A lone tryptophan marks the site on this target, an anti-sigma factor antagonist from Roseburia. It sits at the end of a helix, near a pair of leucines and alongside a strand whose edge is open to backbone pairing. The binder is a nanobody, numbered sequentially along its chain rather than by an antibody scheme. All structures here are modeled, so every effect on binding is a prediction, not a measurement.

Target sequence: MEAAYRKEADCMIVPMPREVDHHVAGNMSREIDLLAESWHVHRIVFDFAGTDFMDSSGIGILIGRKKTMDMHAGKVTAVNLGERVYKIFEKSGLFQIISLEEEEK

Starting nanobody: EVQLVESGGGLVQPGGSLRLSCAASGFTISGDTHSWVRQAPGKGLEWIGRIETSGDTYYNPSLKSLVTISRDNSKNTLYLQMNSLRAEDTATYYCARLVYYYLPGYVEVEVYWGQGTTVTVSS

Predicted starting complex, target first:
């Protein structure tokens, strides 16, 4: 996987690929879990700036990491949702458990 | 071509020991941090430990007494020594290369995986 994950203090930023599906979901989940444990992060931010599509496998990435972070009193948020991904969040109910965050720069 | 290739998996009896290898090609293994992880069938990922460019090692506290990570730079190879193996150690074991980019105010990392080697602990 060629995605570059970012660490800022205790926050990990996860750049989501153009299509978040079963082809990437397993590897991404492994990578996020490895880095979150290694870095002892308090917050994970999913960055959808480059994302056009997400299926149920992609939703699973988010739900799984939310469950993990909840066990450690951590936080999971999302930024830069395009129109299509926003609709997926609405239809899937993800906004009930993951809040949007304005991109910091 | 840049590759990581794990080997040394197989069938081992409970109580036994096993050394897994992760051979690097296309880059120098001592130039990056590397991690060992495993995934048992139907289970989530479990981090085993890492070795940093300095040679410093860090381990999952629950596995620390059972595992040792080492590196042989002349062979460009990473090793995972496992002792006192149990049935619950049955898993696919992966090595991962962590390439760090240090930038103003933040760090980026890219993760590259081997294909894994399967260890089965069974009598």
């Amino acid at each position: 996987m060629e995605a570059a994950y970012r660490k800022e203090a205790d926050c990990m930023i996860v750049p989501m690929p153009r299509e978040v599906d079963h082809h990437v979901a397993g590897n991404m989940s492994r990578e996020i879990d490895l880095l979150a444990e290694s870095w002892h992060v308090h917050r994970i931010v999913f960055d959808f700036a480059g994302t056009d599509f997400m299926d149920s496998s992609g939703i699973g990435i988010l739900i799984g990491r939310k469950k993990t972070m909840d066990m450690h009193a951590g936080k999971v948020t999302a930024v830069n949702l395009g129109e299509r991904v926003y609709k997926i969040f609405e239809k899937s109910g993800l906004f009930q458990i993951i809040s949007l965050e304005e991109e910091e720069k | 071509e840049v590759q990581l290739v794990e080997s040394g998996g197989g069938l081992v009896q409970p109580g036994g020991s096993l050394r897994l290898s992760c051979a690097a090609s296309g880059f120098t293994i001592s130039g990056d941090t590397h991690s060992w992880v495993r995934q048992a069938p139907g289970k989530g990922l479990e981090w085993i430990g890492r070795i940093e460019t300095s040679g410093d090692t860090y381990y999952n506290p629950s596995l620390k007494s059972l595992v040792t990570i080492s590196r042989d730079n002349s062979k460009n190879t990473l090793y995972l020594q496992m002792n006192s193996l149990r049935a619950e150690d049955t898993a696919t074991y992966y090595c991962a290369r962590l390439v760090y980019y240090y930038l103003p105010g933040y760090v980026e990392v890219e993760v590259y995986w081997g294909q894994g080697t399967t260890v089965t602990v069974s009598s």

At the start, the binder's CDR3 runs along the target strand, with V107 and V109 making backbone hydrogen bonds to target K7 and Y5. Binder Y100 meets the tryptophan, W39. Framework residues L45, W47 and W113 of the binder lie against the target helix.

## Design 1: V109→A

Binder V109, in CDR3, pairs with the backbone of target Y5 and rests against target L35 and W39. Trimmed to alanine, it gives a design that is predicted to bind better and becomes the running best.

Alanine keeps all of those contacts. Elsewhere, binder L98 gains contact with target L34, while Y100 loses its hydrogen bond to target W39 and E110 eases off target A4. A smaller side chain may let the loop settle more comfortably between strand and helix.

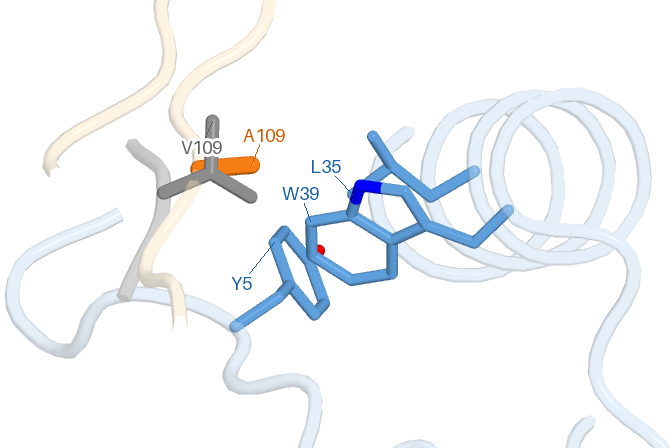
V109→A beside target Y5, L35 and W39, with the old side chain in gray, the new one in orange and target residues in blue. Here and below, any dashes link polar atoms that lie close in one sampled model; the text goes by what most predictions agree on, which may be fewer bonds.

## Design 2: R50→W

Tryptophan replaces the binder's CDR2 residue R50, which only grazes target E37, S38 and H40. The result is inferior by the score, and arginine stays.

W50 does pack against target S38, and binder Y100 gains a hydrogen bond to the same serine, so the contacts do not explain the decline. Possibly a rigid ring suits this polar end of the helix less well than a flexible, charged chain.

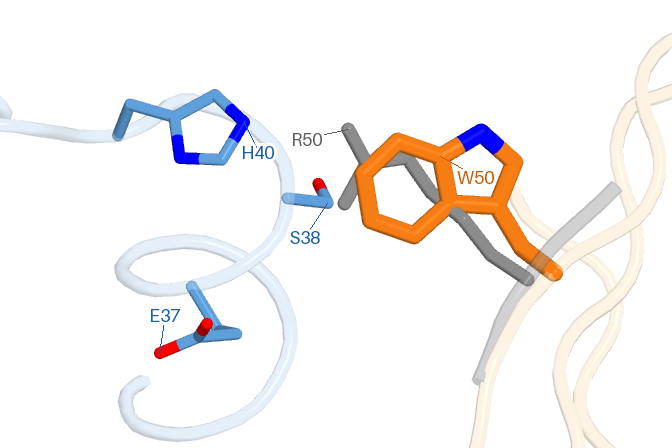
R50→W with target E37, S38 and H40.

## Design 3: V107→I

The binder's V107 holds target K7 through a backbone hydrogen bond, and isoleucine lengthens this CDR3 side chain by one carbon. Predicted binding is about the same, so the running best keeps valine.

The backbone bond survives and I107 adds packing against target K7, apparently too little to matter here.

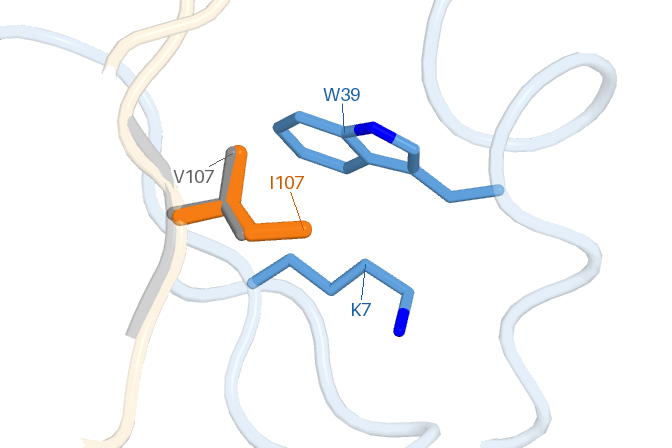
V107→I with target K7 and W39.

## Design 4: V107→W

The same valine, paired with the backbone of target K7, now becomes tryptophan. This substitution is computed to be strongly unfavorable and is dropped.

W107 retains the backbone bond but gains no steady packing. Since isoleucine is tolerated, the likely difficulty is accommodating a much larger ring that gives nothing in return, though the contacts show no direct cause.

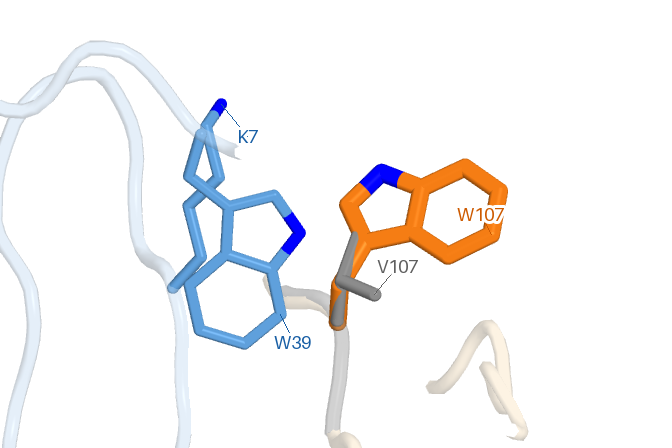
V107→W with target K7 and W39.

## Design 5: A96→L and Y100→R

Two of the binder's CDR3 residues change together: A96, which brushes target L34, and Y100, which lies against target W39. The design is predicted to bind far worse, and neither substitution is kept.

The binder can no longer be placed reliably on the target, so its new contacts are unknown. Arginine may be a poor substitute for aromatic packing on the tryptophan, or leucine may crowd the base of the loop. The two effects cannot be separated.

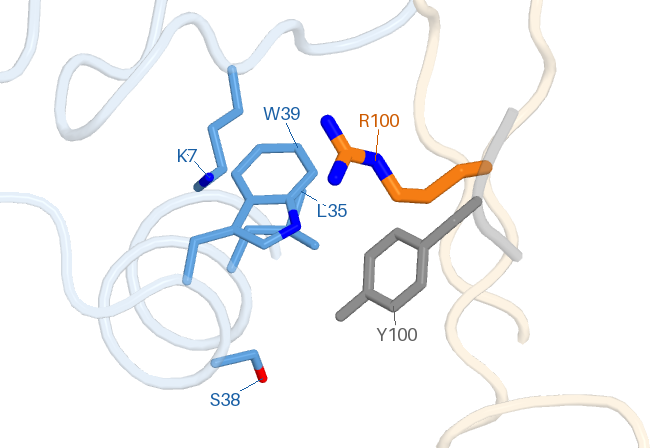
Y100→R, laid onto the earlier design's pose, with target K7, L35, S38 and W39.

## Design 6: E52→D and A109→V

Binder E52, a CDR2 residue without steady target contact, shortens to aspartate, while A109, which touches target Y5, L35 and W39, returns to valine. By the score, the pair is inferior to the running best, which stands.

D52 also stays clear of the target. V109 keeps the bond to target Y5 and the packing on W39, but not that on L35. Binder L98 loses target L34, and E110 regains target A4. These last shifts undo changes seen in design 1, making valine the likelier cause, although aspartate is not tested alone.

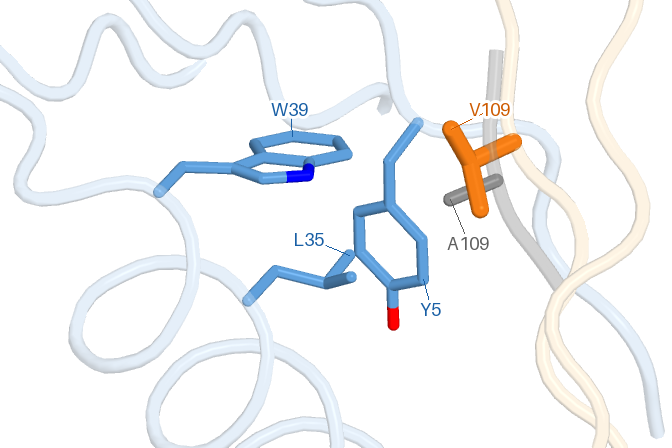
A109→V with target Y5, L35 and W39.

## Design 7: A109→T

Threonine takes the place of binder A109, which bonds to the backbone of target Y5 and nestles against L35 and W39. The computed effect is highly unfavorable, so alanine remains.

No dependable pose emerges. Threonine is branched like valine and also brings a hydroxyl to a nonpolar spot, which could explain why alanine is preferred to both and why threonine costs so much.

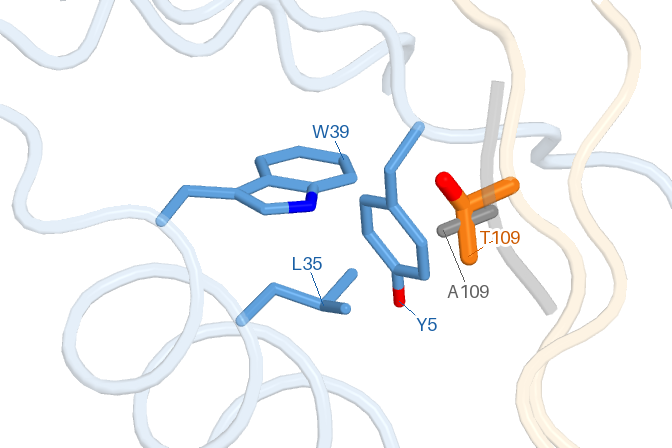
A109→T with target Y5, L35 and W39.

## Design 8: L98→G

The binder's L98, in CDR3, leans on target L34, and glycine removes its side chain entirely. Far worse binding is predicted, and leucine is retained.

The model settles on no trustworthy arrangement of the complex. The substitution probably takes away hydrophobic cover for the target helix and also loosens the loop that must pair with the strand.

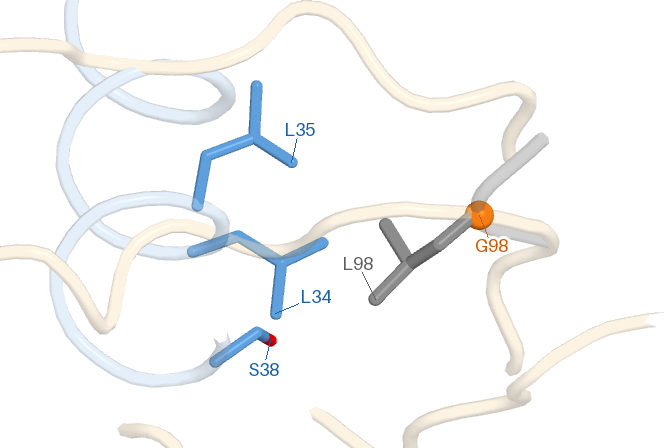
L98→G, laid onto the earlier design's pose, with target L34, L35 and S38.

## Design 9: R50→Y and E108→N

In the binder, R50 skims target E37, S38 and H40, and E108 in CDR3 packs against target A4 and R6. With tyrosine and asparagine in their places, the design is predicted to bind worse and is set aside.

Y50 makes only glancing contact with target S38, as does N108 with target A4, Y5 and R6. Losing packing and a negative charge beside target R6 is a plausible cost. However, an aromatic residue at position 50 is also unfavorable in design 2, so either substitution could be responsible.

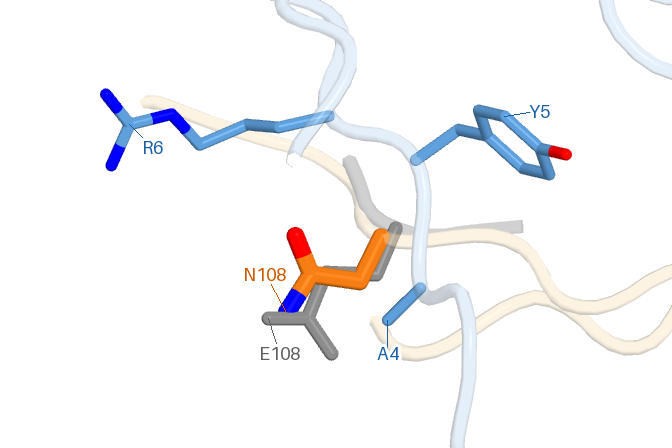
E108→N with target A4, Y5 and R6.

## Design 10: S35→N and Y58→D

Binder S35, in CDR1, scarcely reaches target L34, and Y58, in CDR2, has no lasting target contact. Changing them to asparagine and aspartate yields a design that is far superior by the score. Both substitutions enter the running best.

N35 packs against target L34 and hydrogen-bonds to S38, while D58 hydrogen-bonds to target H40. The framework also engages more, with binder L45 reaching target D33 and L34, and W47 reaching target S38. In exchange, L98 loses target L34 and A109 loses target L35. The new polar partners seem to anchor the end of the helix, but the gain cannot be assigned to either alone.

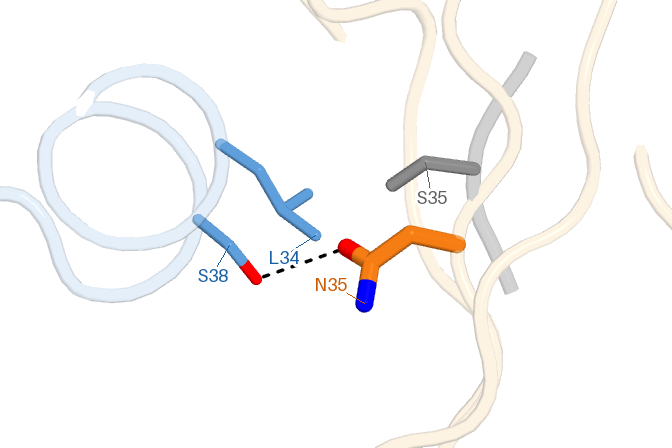
S35→N with target L34 and S38.

## Design 11: E110→R

This substitution reverses the charge of binder E110, a CDR3 residue in light contact with target M1, E2 and A4. It is computed to be very unfavorable, and glutamate stays.

R110 packs against target A4, binder R50 gains a hydrogen bond to target S38, and A109 recovers target L35. But binder N35 loses its bond to target S38, and L45 and W47 lose their packing on target D33 and S38, respectively. Although arginine looks like a match for target E2, it may shift the whole binder at the expense of the helix contacts.

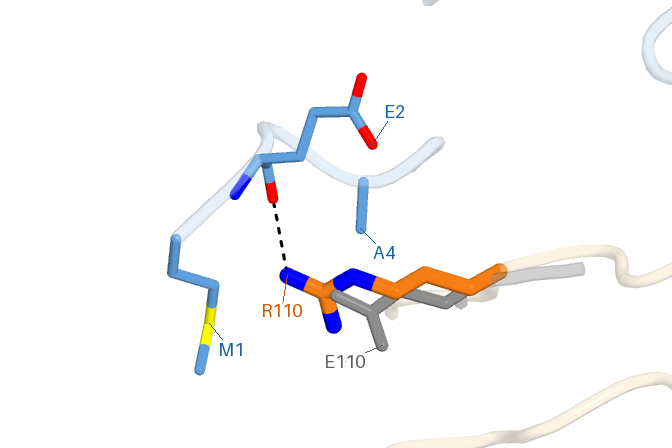
E110→R with target M1, E2 and A4.

## Design 12: T28→A

Alanine replaces binder T28, a CDR1 residue with no steady hold on the target. The score is essentially unchanged, as is the running best.

A28 makes no steady contact either, as expected for a position away from the interface.

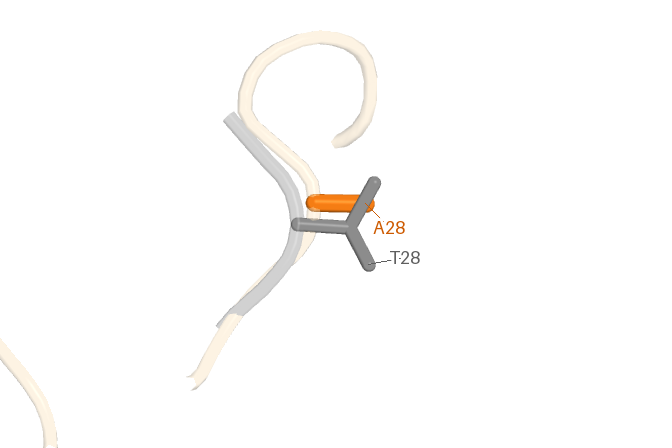
T28→A, with no target residue close enough to be drawn.

## Design 13: Y106→F

The binder's Y106, in CDR3, lies across target R6 and E8, and phenylalanine removes only its hydroxyl. The design is predicted to bind about as well as the running best, which keeps tyrosine.

F106 covers the same target residues, suggesting that the hydroxyl contributes little.

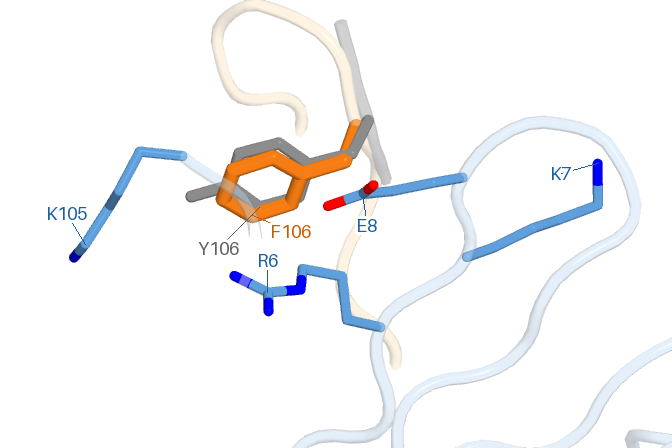
Y106→F with target R6, K7, E8 and K105.

## Design 14: N35→Y and R50→N

In the running best, binder N35 touches target L34 and hydrogen-bonds to S38, while binder R50 bonds to that serine's backbone. Substituting tyrosine and asparagine makes the design markedly inferior by the score, and neither is carried forward.

Y35 still bonds to target S38 and packs against both it and L34, whereas N50 has no steady target contact. The lost backbone bond may be the cost, or tyrosine may be too bulky despite its contacts.

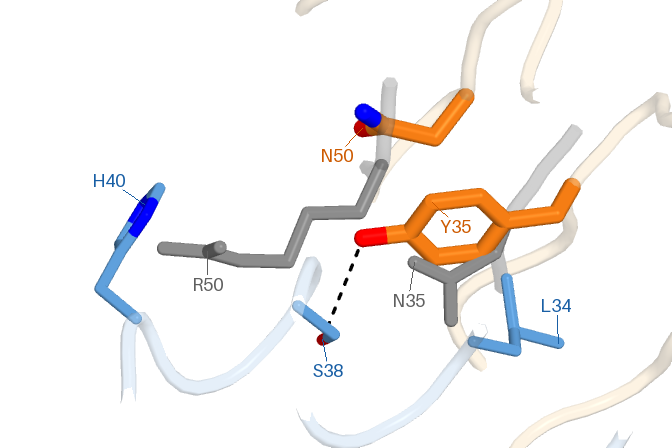
N35→Y and R50→N with target L34, S38 and H40.

## Design 15: Y106→T

Here the ring of binder Y106, resting on target R6 and E8, gives way to a small polar side chain. The design is predicted to bind much worse and is not kept.

T106 forms a hydrogen bond to the backbone of target K7 but loses the packing on R6 and E8. Binder W47 also loses contact with target H40. Taken with the phenylalanine result, this suggests that a broad ring is worth more here than an added hydrogen bond.

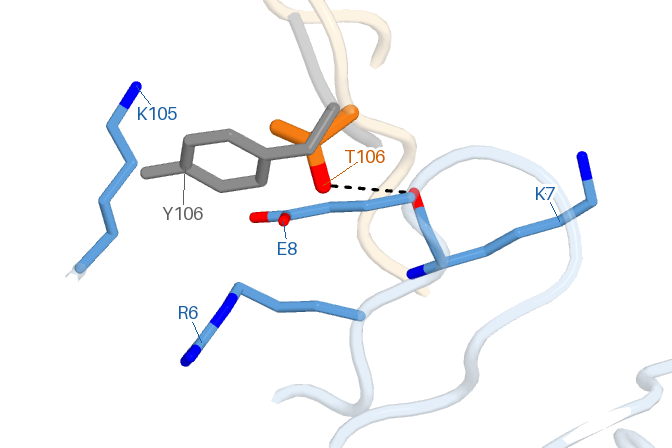
Y106→T with target R6, K7, E8 and K105.

## Design 16: Y106→R and V107→A

Arginine replaces binder Y106 over target R6 and E8, and alanine replaces V107, the backbone partner of target K7. Together they are computed to be strongly unfavorable, leaving the running best as it is.

The local packing and backbone bond persist, but R106 puts a positive charge close to target R6. Binder L45 loses target D33 and L34, and W47 loses target S38, though A109 regains target L35. Charge repulsion is a likely contributor, and the smaller side chain at 107 may add to it.

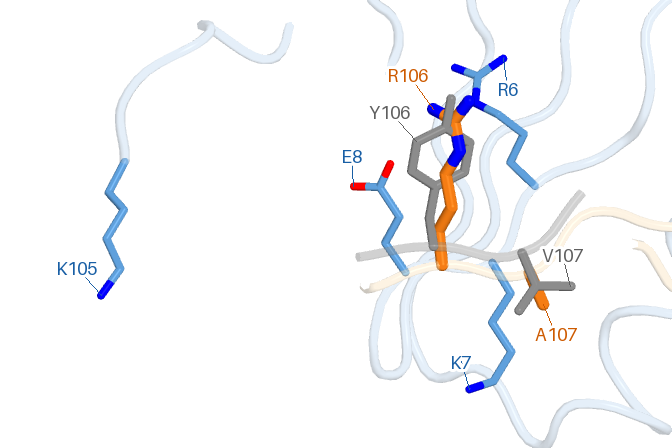
Y106→R and V107→A with target R6, K7, E8 and K105.

## Design 17: Y101→E and V107→I

Binder Y101, a CDR3 residue without steady target contact, becomes glutamate, and V107, bonded to the backbone of target K7, becomes isoleucine. This combination is predicted to bind better and takes over as the running best.

I107 keeps the backbone bond and adds packing against target K7, while E101 makes no steady contact. Isoleucine alone is neutral in design 3, which hints at a role for glutamate, perhaps through longer-range electrostatics. That comparison involves an earlier background, however, and the contacts do not settle the cause.

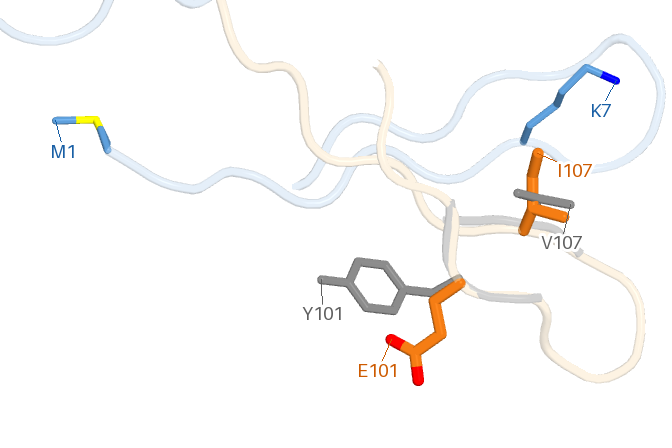
V107→I and Y101→E with target M1 and K7.

## The overall best

Design 17 is the best overall and is predicted to bind far better than the starting nanobody, with a confidently modeled interface. It carries S35→N, Y58→D, Y101→E, V107→I and V109→A.

Final nanobody: EVQLVESGGGLVQPGGSLRLSCAASGFTISGDTHNWVRQAPGKGLEWIGRIETSGDTDYNPSLKSLVTISRDNSKNTLYLQMNSLRAEDTATYYCARLVYEYLPGYIEAEVYWGQGTTVTVSS

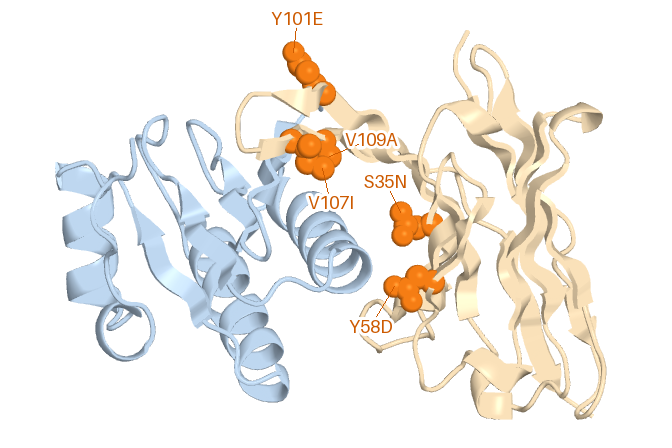
The final complex, with the target in pale blue, the binder in pale orange and the side chains that differ from the start as orange spheres.

## What this target wants

Along the target strand, the predictions favor a CDR3 that pairs with Y5 and K7 through its backbone. The preferred binder side chains are alanine at 109, valine or isoleucine at 107, and tyrosine or phenylalanine at 106 to cover target R6 and E8. Glutamate is favored over arginine at 110 and, on evidence from paired substitutions only, is worth keeping at 108 and 101.

Along the helix, they favor hydrophobic cover followed by polar anchors. Binder L98 lies against the target leucines, L35 in the final model, and Y100 against target W39. Binder N35 and R50 hydrogen-bond to target S38, and D58 to target H40, with the benefit of N35 and D58 seen only jointly. Binder L45, W47, V111 and W113 supply further packing, though no design tests them.

The predictions argue against branched residues at binder position 109, tryptophan at 107, glycine at 98, arginine at 110, aromatic rings at 50 and loss of the ring at 106. Several unfavorable designs gain a local contact, so a substitution is best judged by whether the modeled binder keeps its hold on both strand and helix.